A phenylalanine sat on the first strand of our target, with a cysteine and a pair of arginines just along the chain. The protein was a 3-hydroxyacyl-CoA dehydrogenase from Pseudomonadota, possibly just one domain of it, and its partner was a 63-residue minibinder.

The target sequence was: MAIFRCRTDGSELTALLRTGRWPEDMGDVLRHCVGIALDVPNGYLYWTQKGPPDGGLGRIFRMRLDMPPGATAETRTDVALLLDKLPEPIDLEIDHARQQLYWTDRGDPAVGGNSLNRADITPAGLTQQQVLATGLKEGIGLTLDLQQRRAFVSDLSGAIRAVPMDGGTFTTVHQCSGLTTGLIFLPGSG

The starting binder was: MDKDEKILIAPDNLEDEDAEYIVPVAFIDENGNVKKSYKYWKKGKLYPEDLEKIKLIKFFDFI

Structure prediction before any mutation:
């Protein structure tokens, strides 16, 4: 129920946001923060609160990276609700050059889950929301190859899929033997 | 934000000196090659120290 910042080694751990009190609120899944993405040039942080499975209560938020003067992780008032009633949004990534937010959703496919989604980022919020792919098998991790314009999505079975960032047929590009929740594009790693 | 800064989502007890979490991660390149790793928080430290390429550490169990 919190978002922190720290140094690479873990030092200077500092709370940026608390969405509840530990341990009292730890059972309230509506308060759980799940995915996060940074827009450092514009000074924003985006995150998801997925809500209960199949509940249709998933949300996407943003706030400033910097703590507002006089605010705390508990008291800051610059939290903006961007989308609500999502099936179960998980991870986010940003195409900074195009100012587009991408996110995975592993919720009920009948109401838009098992999908990769995109929206345009504006000062007022998100516009032009669209589904780029469906039929993903509970996608979790998300990372972008901005040069070839592909989104990589990992799932609970260990599959990694490549989805065209402008929509289209996805392919399976790797099958891991175990569960992988973190996925990072790193060119030249092979 | 400095190059050595990380933003992370974690349980509120991450400030507890006994907190310990492990996150499986995969690195994928433009050719579909994958290297698997683990990242963890232990005793107020992130491991391995080359985690600077990972801006997000998730400690929630999604299952």
């Amino acid at each position: 129920m919190a978002i922190f910042r720290c140094r690479t080694d873990g030092s200077e751990l500092t709370a940026l946001l608390r969405t509840g009190r530990w341990p009292e609120d730890m059972g309230d899944v509506l308060r759980h923060c799940v995915g996060i993405a940074l827009d450092v040039p514009n000074g924003y942080l985006y995150w998801t609160q997925k809500g209960p499975p199949d509940g249709g209560l998933g949300r996407i938020f943003r706030m400033r990276l910097d703590m507002p003067p006089g605010a705390t992780a508990e008291t800051r008032t610059d939290v903006a609700l961007l989308l609500d009633k999502l099936p179960e949004p998980i991870d986010l990534e940003i195409d900074h050059a195009r100012q587009q937010l991408y996110w995975t959703d592993r919720g009920d496919p009948a109401v838009g889950g098992n999908s990769l989604n995109r929206a345009d980022i504006t000062p007022a919020g998100l516009t032009q929301q669209q589904v780029l792919a469906t039929g993903l098998k509970e996608g979790i991790g998300l990372t972008l190859d901005l040069q070839q314009r592909r989104a990589f999505v990992s799932d609970l079975s260990g599959a990694i899929r490549a989805v065209p960032m402008d929509g289209g047929t996805f392919t399976t590009v790797h099958q891991c033997s175990g569960l992988t929740t973190g996925l990072i594009f790193l060119p030249g790693s092979g | 934000m400095d190059k050595d800064e990380k933003i992370l989502i974690a349980p509120d007890n991450l400030e507890d000196e006994d907190a310990e979490y492990i996150v499986p991660v995969a690195f994928i390149d433009e050719n579909g090659n994958v290297k698997k790793s683990y990242k963890y928080w232990k005793k107020g430290k992130l491991y391995p120290e080359d985690l600077e390429k990972i801006k997000l550490i998730k400690f929630f169990d999604f299952i």

Nothing here was measured, and every structure and binding effect is a computational prediction.

At the outset, the binder's first strand paired with the target strand carrying that phenylalanine, Phe4, while its second strand ran along target Gly182 to Leu186. At each step a script made substitutions in the best design so far, which I'll call the parent.

We began by examining D4E+A10M. Predicted binding was diminished. Binder Asp4 had formed a salt bridge with target Arg7 and hydrogen bonds with Thr8, while Ala10, on the first strand, had rested against target Phe4. Both side chains grew longer, and the variant could not be placed reliably. Crowding was plausible, but I couldn't assign it to either position.

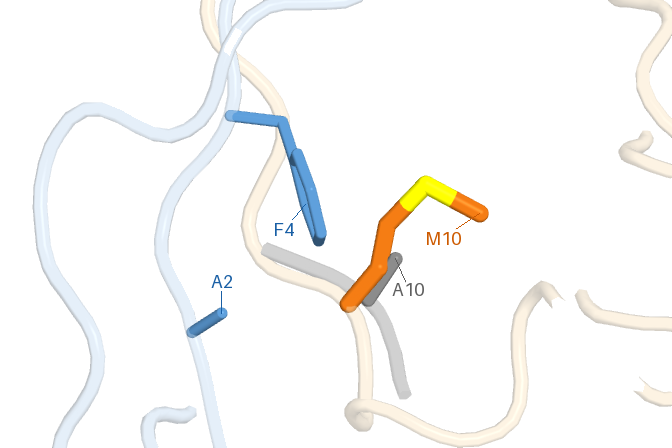
A10M beside target Ala2 and Phe4, with the old side chain in gray, the new one in orange and target residues in blue. Throughout, dashed lines are the polar contacts of just the one model drawn; some don't hold up in repeat predictions, and the text doesn't count them.

The thing to know about K6R+L46M is that it strengthened the predicted interaction. On the first strand, binder Arg6 kept the lysine's backbone pairing with target Cys6 and its contact with Thr8. In a binder loop, Met46 traded a backbone hydrogen bond to target Asp9 for packing against Cys6 and Thr8. That flexible side chain may have fitted the surface well, though neither substitution was tested alone. This became the parent.

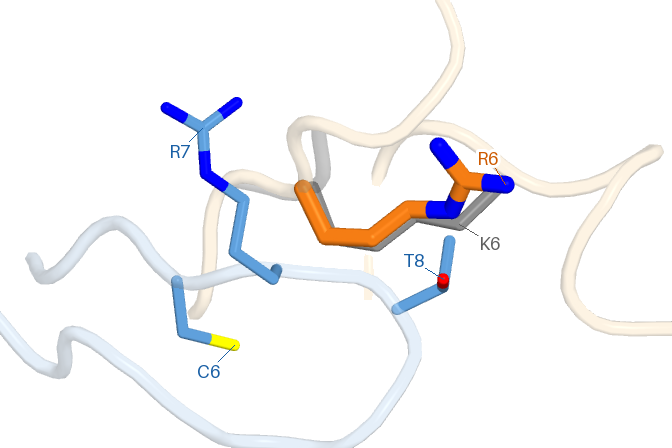
K6R with target Cys6, Arg7 and Thr8.

Our model suggested that L8D+K36E left recognition of the target about the same. Binder Asp8 kept the backbone pairing and contact with target Phe4, but lost the leucine's contacts with Arg5 and Cys6. On the third strand, binder Glu36 stayed against target Cys176 and added hydrogen bonds to His174 and Ser177. A gain there may have offset a loss at position 8. The parent stayed.

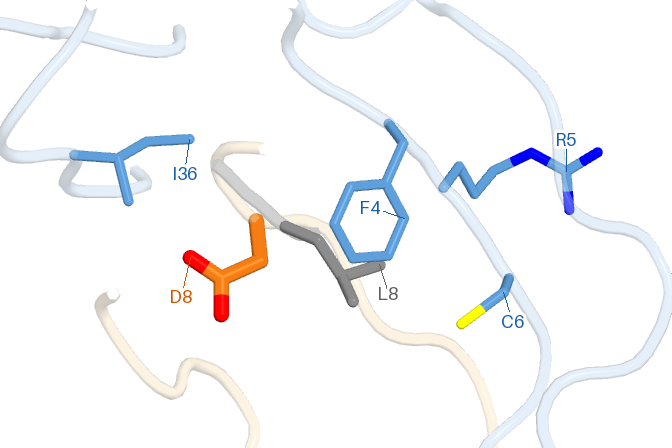
L8D with target Phe4, Arg5, Cys6 and Ile36.

In the L14W+E15V variant, the predicted association was weaker than in the parent. Binder Leu14 and Glu15, in the loop after the first strand, had both leaned on target Phe4, and Glu15 had formed a salt bridge with Arg18. Tryptophan added bulk and valine removed the charge. Either could have mattered, and the modelled complex was too uncertain to tell.

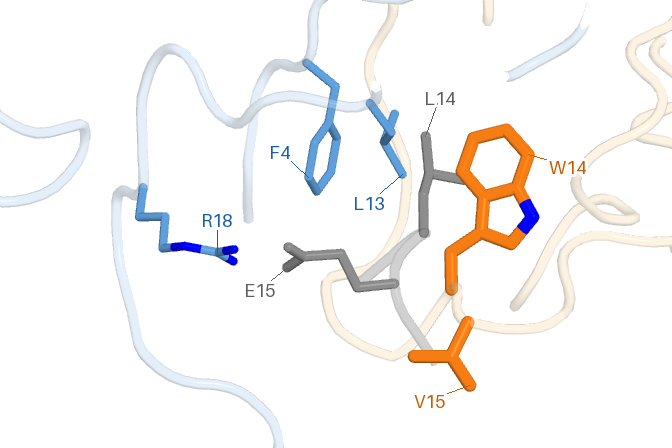
L14W+E15V near target Phe4, Leu13 and Arg18.

With W41M, predicted binding was compromised. Binder Trp41, on the third strand, had lain against target Gly10 and Leu13, whereas methionine found no lasting contact. Glycine has no side chain, so a flat ring can settle close to its backbone. I inferred that a thin, flexible chain could not cover the same patch.

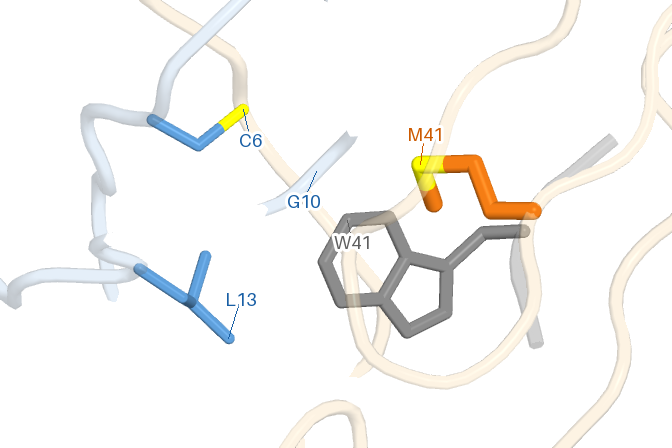
W41M near target Cys6, Gly10 and Leu13.

Here's my read on E15D: probably no real difference in predicted affinity. The shorter acid in this binder loop still touched target Phe4 and still formed the salt bridge with Arg18. Farther off, binder Lys58 gained contacts with target Leu92 and Glu93, without evident benefit. Either acid seemed to serve, and the parent kept its glutamate.

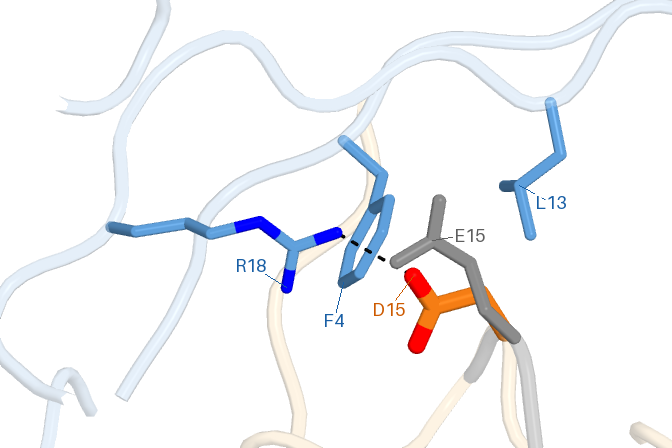
E15D with target Phe4, Leu13 and Arg18.

Next we examined I28F+K53L, and modelled binding was reduced. Binder Ile28, on the second strand, had nestled against target Phe152 and Leu183 while its backbone paired with Ile184 and Leu186. Binder Lys53, in a loop, had no consistent contact. No dependable arrangement emerged for the variant. The larger ring may have disturbed the strand pairing, though I couldn't exclude an effect of losing the lysine.

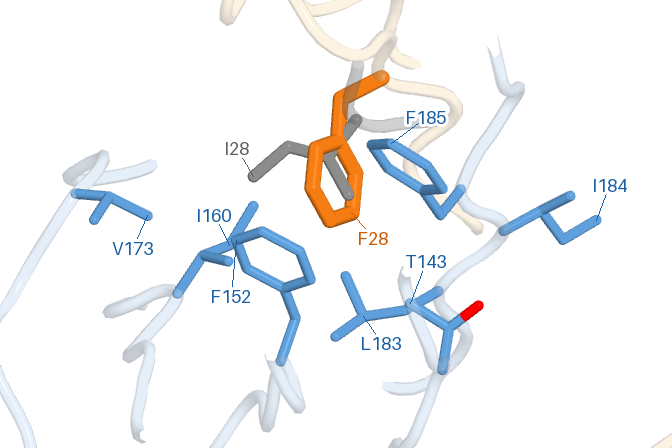
I28F among target residues including Phe152, Ile160, Leu183 and Ile184.

What mattered about E15L+V25H was that it weakened the predicted interaction. Binder Leu15 touched target Phe4 and Leu13 but could not form the salt bridge with Arg18. On the second strand, where valine had simply touched target Gly182, His25 hydrogen-bonded to that residue's backbone and also reached Leu183 and Ile184. The added contacts brought no net gain, perhaps because the acid was missed or because a polar ring was costly to bury.

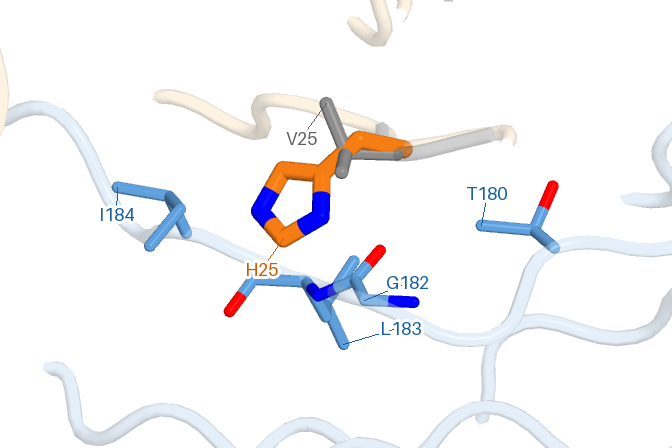
V25H with target Thr180, Gly182, Leu183 and Ile184.

The model suggested that I7Q hindered recognition. Binder Ile7, on the first strand, had sat against target Arg5, Ile36, Leu38 and Leu65, a largely hydrophobic setting. With glutamine, the binder's position became uncertain. This substitution came alone, so the inference was more direct: a polar amide probably made a poor replacement for a branched hydrocarbon that also favors strands.

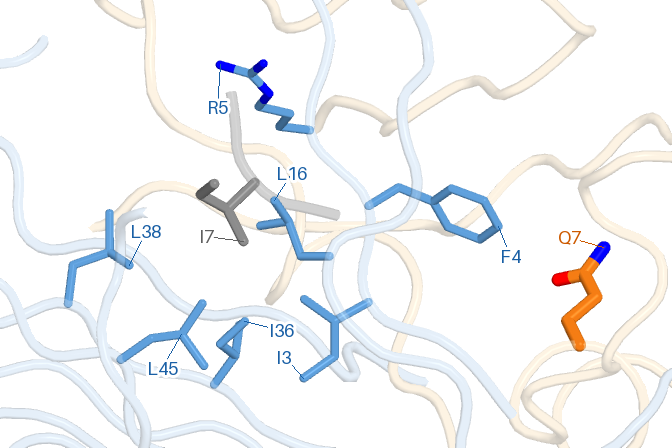
I7Q, with the variant laid onto the parent's pose, near target Arg5, Leu16, Ile36 and Leu38.

For R6G+F60K, the computed association was weaker than the parent's. Binder Arg6 had paired with target Cys6 and touched Thr8, while Phe60, near the binder's tail, had contacted target Val34 and Ile140. Glycine can loosen a strand, and lysine brought charge to a greasy contact. Both were plausible costs, but there was no trustworthy structure to separate them.

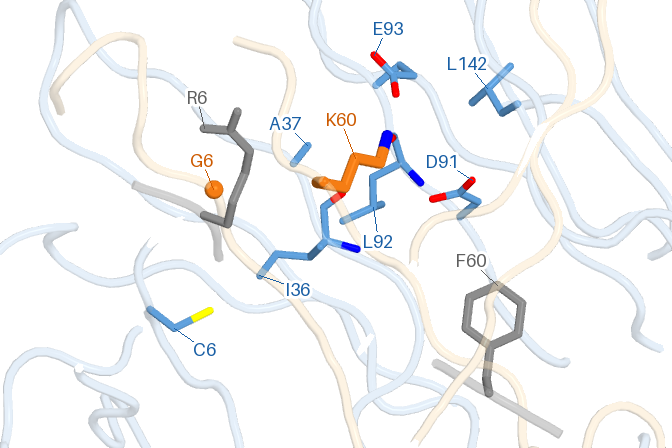
R6G+F60K, with the variant laid onto the parent's pose, near target Cys6, Ile36, Asp91 and Glu93.

When L8Q was made, predicted binding suffered. Binder Gln8 preserved the backbone pairing with target Phe4 but lost the leucine's packing against Phe4, Arg5 and Cys6. So the side chain apparently contributed something beyond strand pairing. Aspartate had been tolerated here, but it had kept the Phe4 contact and had come with K36E.

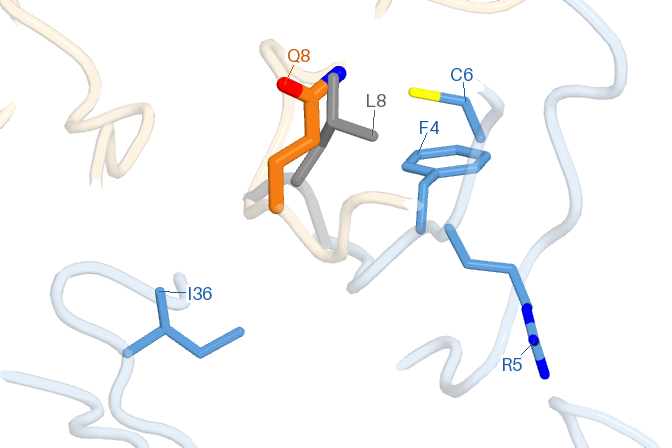
L8Q with target Phe4, Arg5, Cys6 and Ile36.

My read on R6K+K45M: probably a large loss in predicted affinity. Binder Arg6 had been paired with target Cys6, and Lys45, in a loop, had only grazed target Asp9 and Gly10. The variant had no well-defined placement. Lysine at position 6 had paired normally in the starting design, and position 45 made little contact, so the contacts did not explain a drop this large.

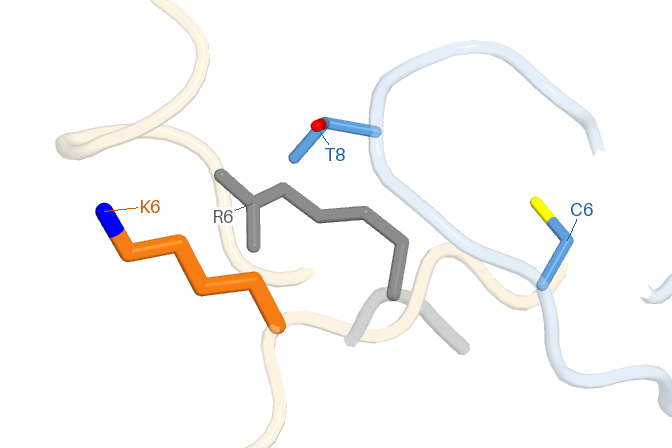
R6K, with the variant laid onto the parent's pose, beside target Cys6 and Thr8.

We then examined P24K, and predicted binding was greatly enhanced. Binder Pro24, on the second strand, had made a backbone hydrogen bond with target Gly182. Lys24 instead hydrogen-bonded to the backbone of target Val34, and the binder shifted. Its Val25 left target Gly182, its Ala26 met target Ile36 and Leu38, and its Val34 also reached Leu38.

Replacing proline frees the backbone, and lysine adds a long hydrogen-bond donor. Either may have allowed this new seating on hydrophobic surface. The variant became the parent.

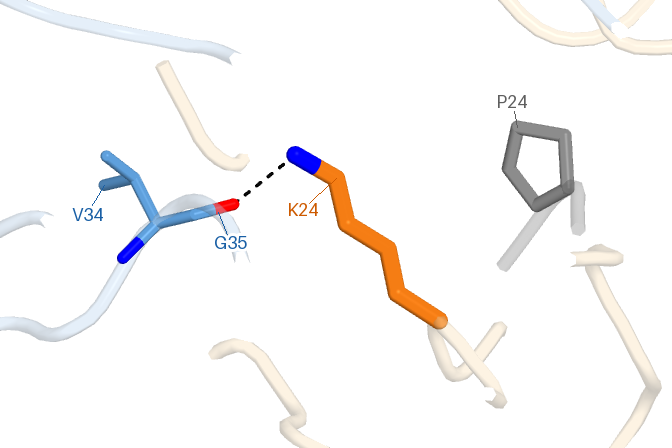
P24K, with the old binder laid onto the new pose, beside target Val34 and Gly35.

The thing about L8Y+E15K is that it sharply weakened the predicted interaction. Binder Leu8 had fitted against target Phe4 and Cys6, and Glu15 had paired with target Arg18. The variant could not be positioned with any certainty. Tyrosine may have been too bulky, and lysine may have been repelled by the arginine, but their effects were not separable.

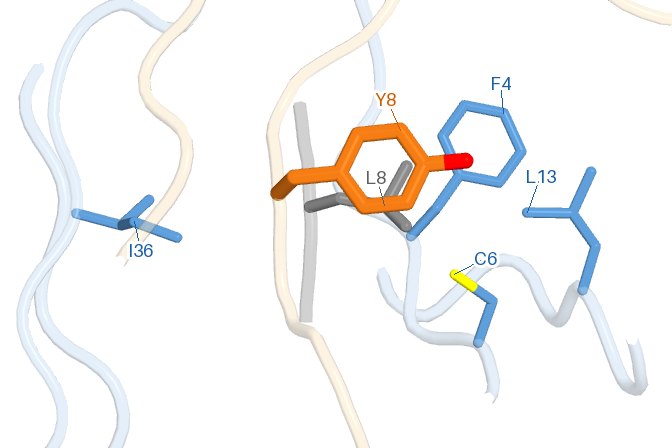
L8Y near target Phe4, Cys6, Leu13 and Ile36.

Our model suggested that E15D+M46L enhanced recognition. Binder Asp15 gave up the Phe4 contact and the salt bridge, and now only brushed target Leu13 and Arg18. In this parent, Met46 had touched target Thr8 and hydrogen-bonded to the Asp9 backbone, and Leu46 kept only that bond. The binder shifted again, bringing its Ile7 and Lys36 against target Ile36.

The local losses did not explain the gain, so the repositioning may have been responsible. E15D had been neutral alone, but on a different parent, so I couldn't give M46L the credit. Both were carried forward.

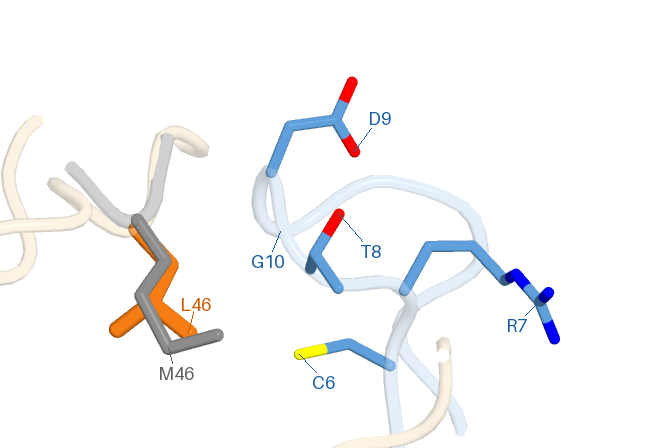
M46L beside target Cys6, Arg7, Thr8, Asp9 and Gly10.

In the A10L variant, predicted binding was far weaker than in the parent. Binder Ala10 had touched target Phe4 while its backbone paired with target Met1 and Ala2. Leucine reached Phe4 and Leu13, but that pairing disappeared. The binder moved, its Leu8 leaving target Cys6 and its Asp12 losing contacts with Arg18. I inferred that the strands needed a small residue here to stay close, which also fitted the earlier methionine variant.

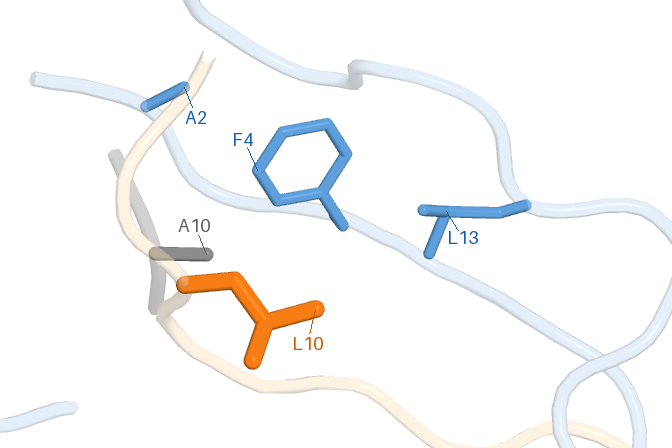
A10L with target Ala2, Phe4 and Leu13.

The best design overall therefore came from the E15D+M46L step. It differed from the start by K6R+E15D+P24K, with position 46 back at leucine. Its predicted binding was far better than the start's, and its interface was modelled with confidence.

Its sequence was: MDKDERILIAPDNLDDEDAEYIVKVAFIDENGNVKKSYKYWKKGKLYPEDLEKIKLIKFFDFI

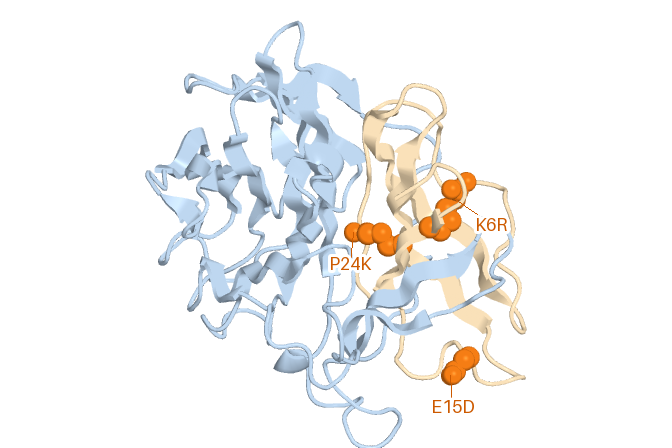
The whole final complex, with the target in pale blue, the binder in pale orange and side chains that differ from the start as orange spheres.

So what did this target want? The predictions favored a binder strand whose positions 6, 8 and 10 paired with the target backbone from Met1 to Cys6. The clearest side-chain preferences were hydrophobic Ile7 against target Ile36 and Leu38, Leu8 against Phe4 and Cys6, small Ala10 beside Phe4, and a broad ring, Trp41, over Gly10 and Leu13. Lysine was strongly favored over proline at binder position 24, and in the final arrangement binder Ala26, Ile28 and Val34 covered target Leu38 and Val40.

Charges complemented that core. Binder Asp2 and Asp4 met target Arg7, Glu5 met Arg5, and Asp12 met Arg18, while binder Lys36 met target Asp91 and Glu93, though none of these was tested alone. Arginine at binder position 6 and an acid at 15 looked worth keeping, on evidence mostly from paired substitutions, and the acid did not need to form a salt bridge. The predictions argued against glutamine at binder positions 7 or 8, trading away the ring at 41, and above all extra bulk at 10, where the strands came close.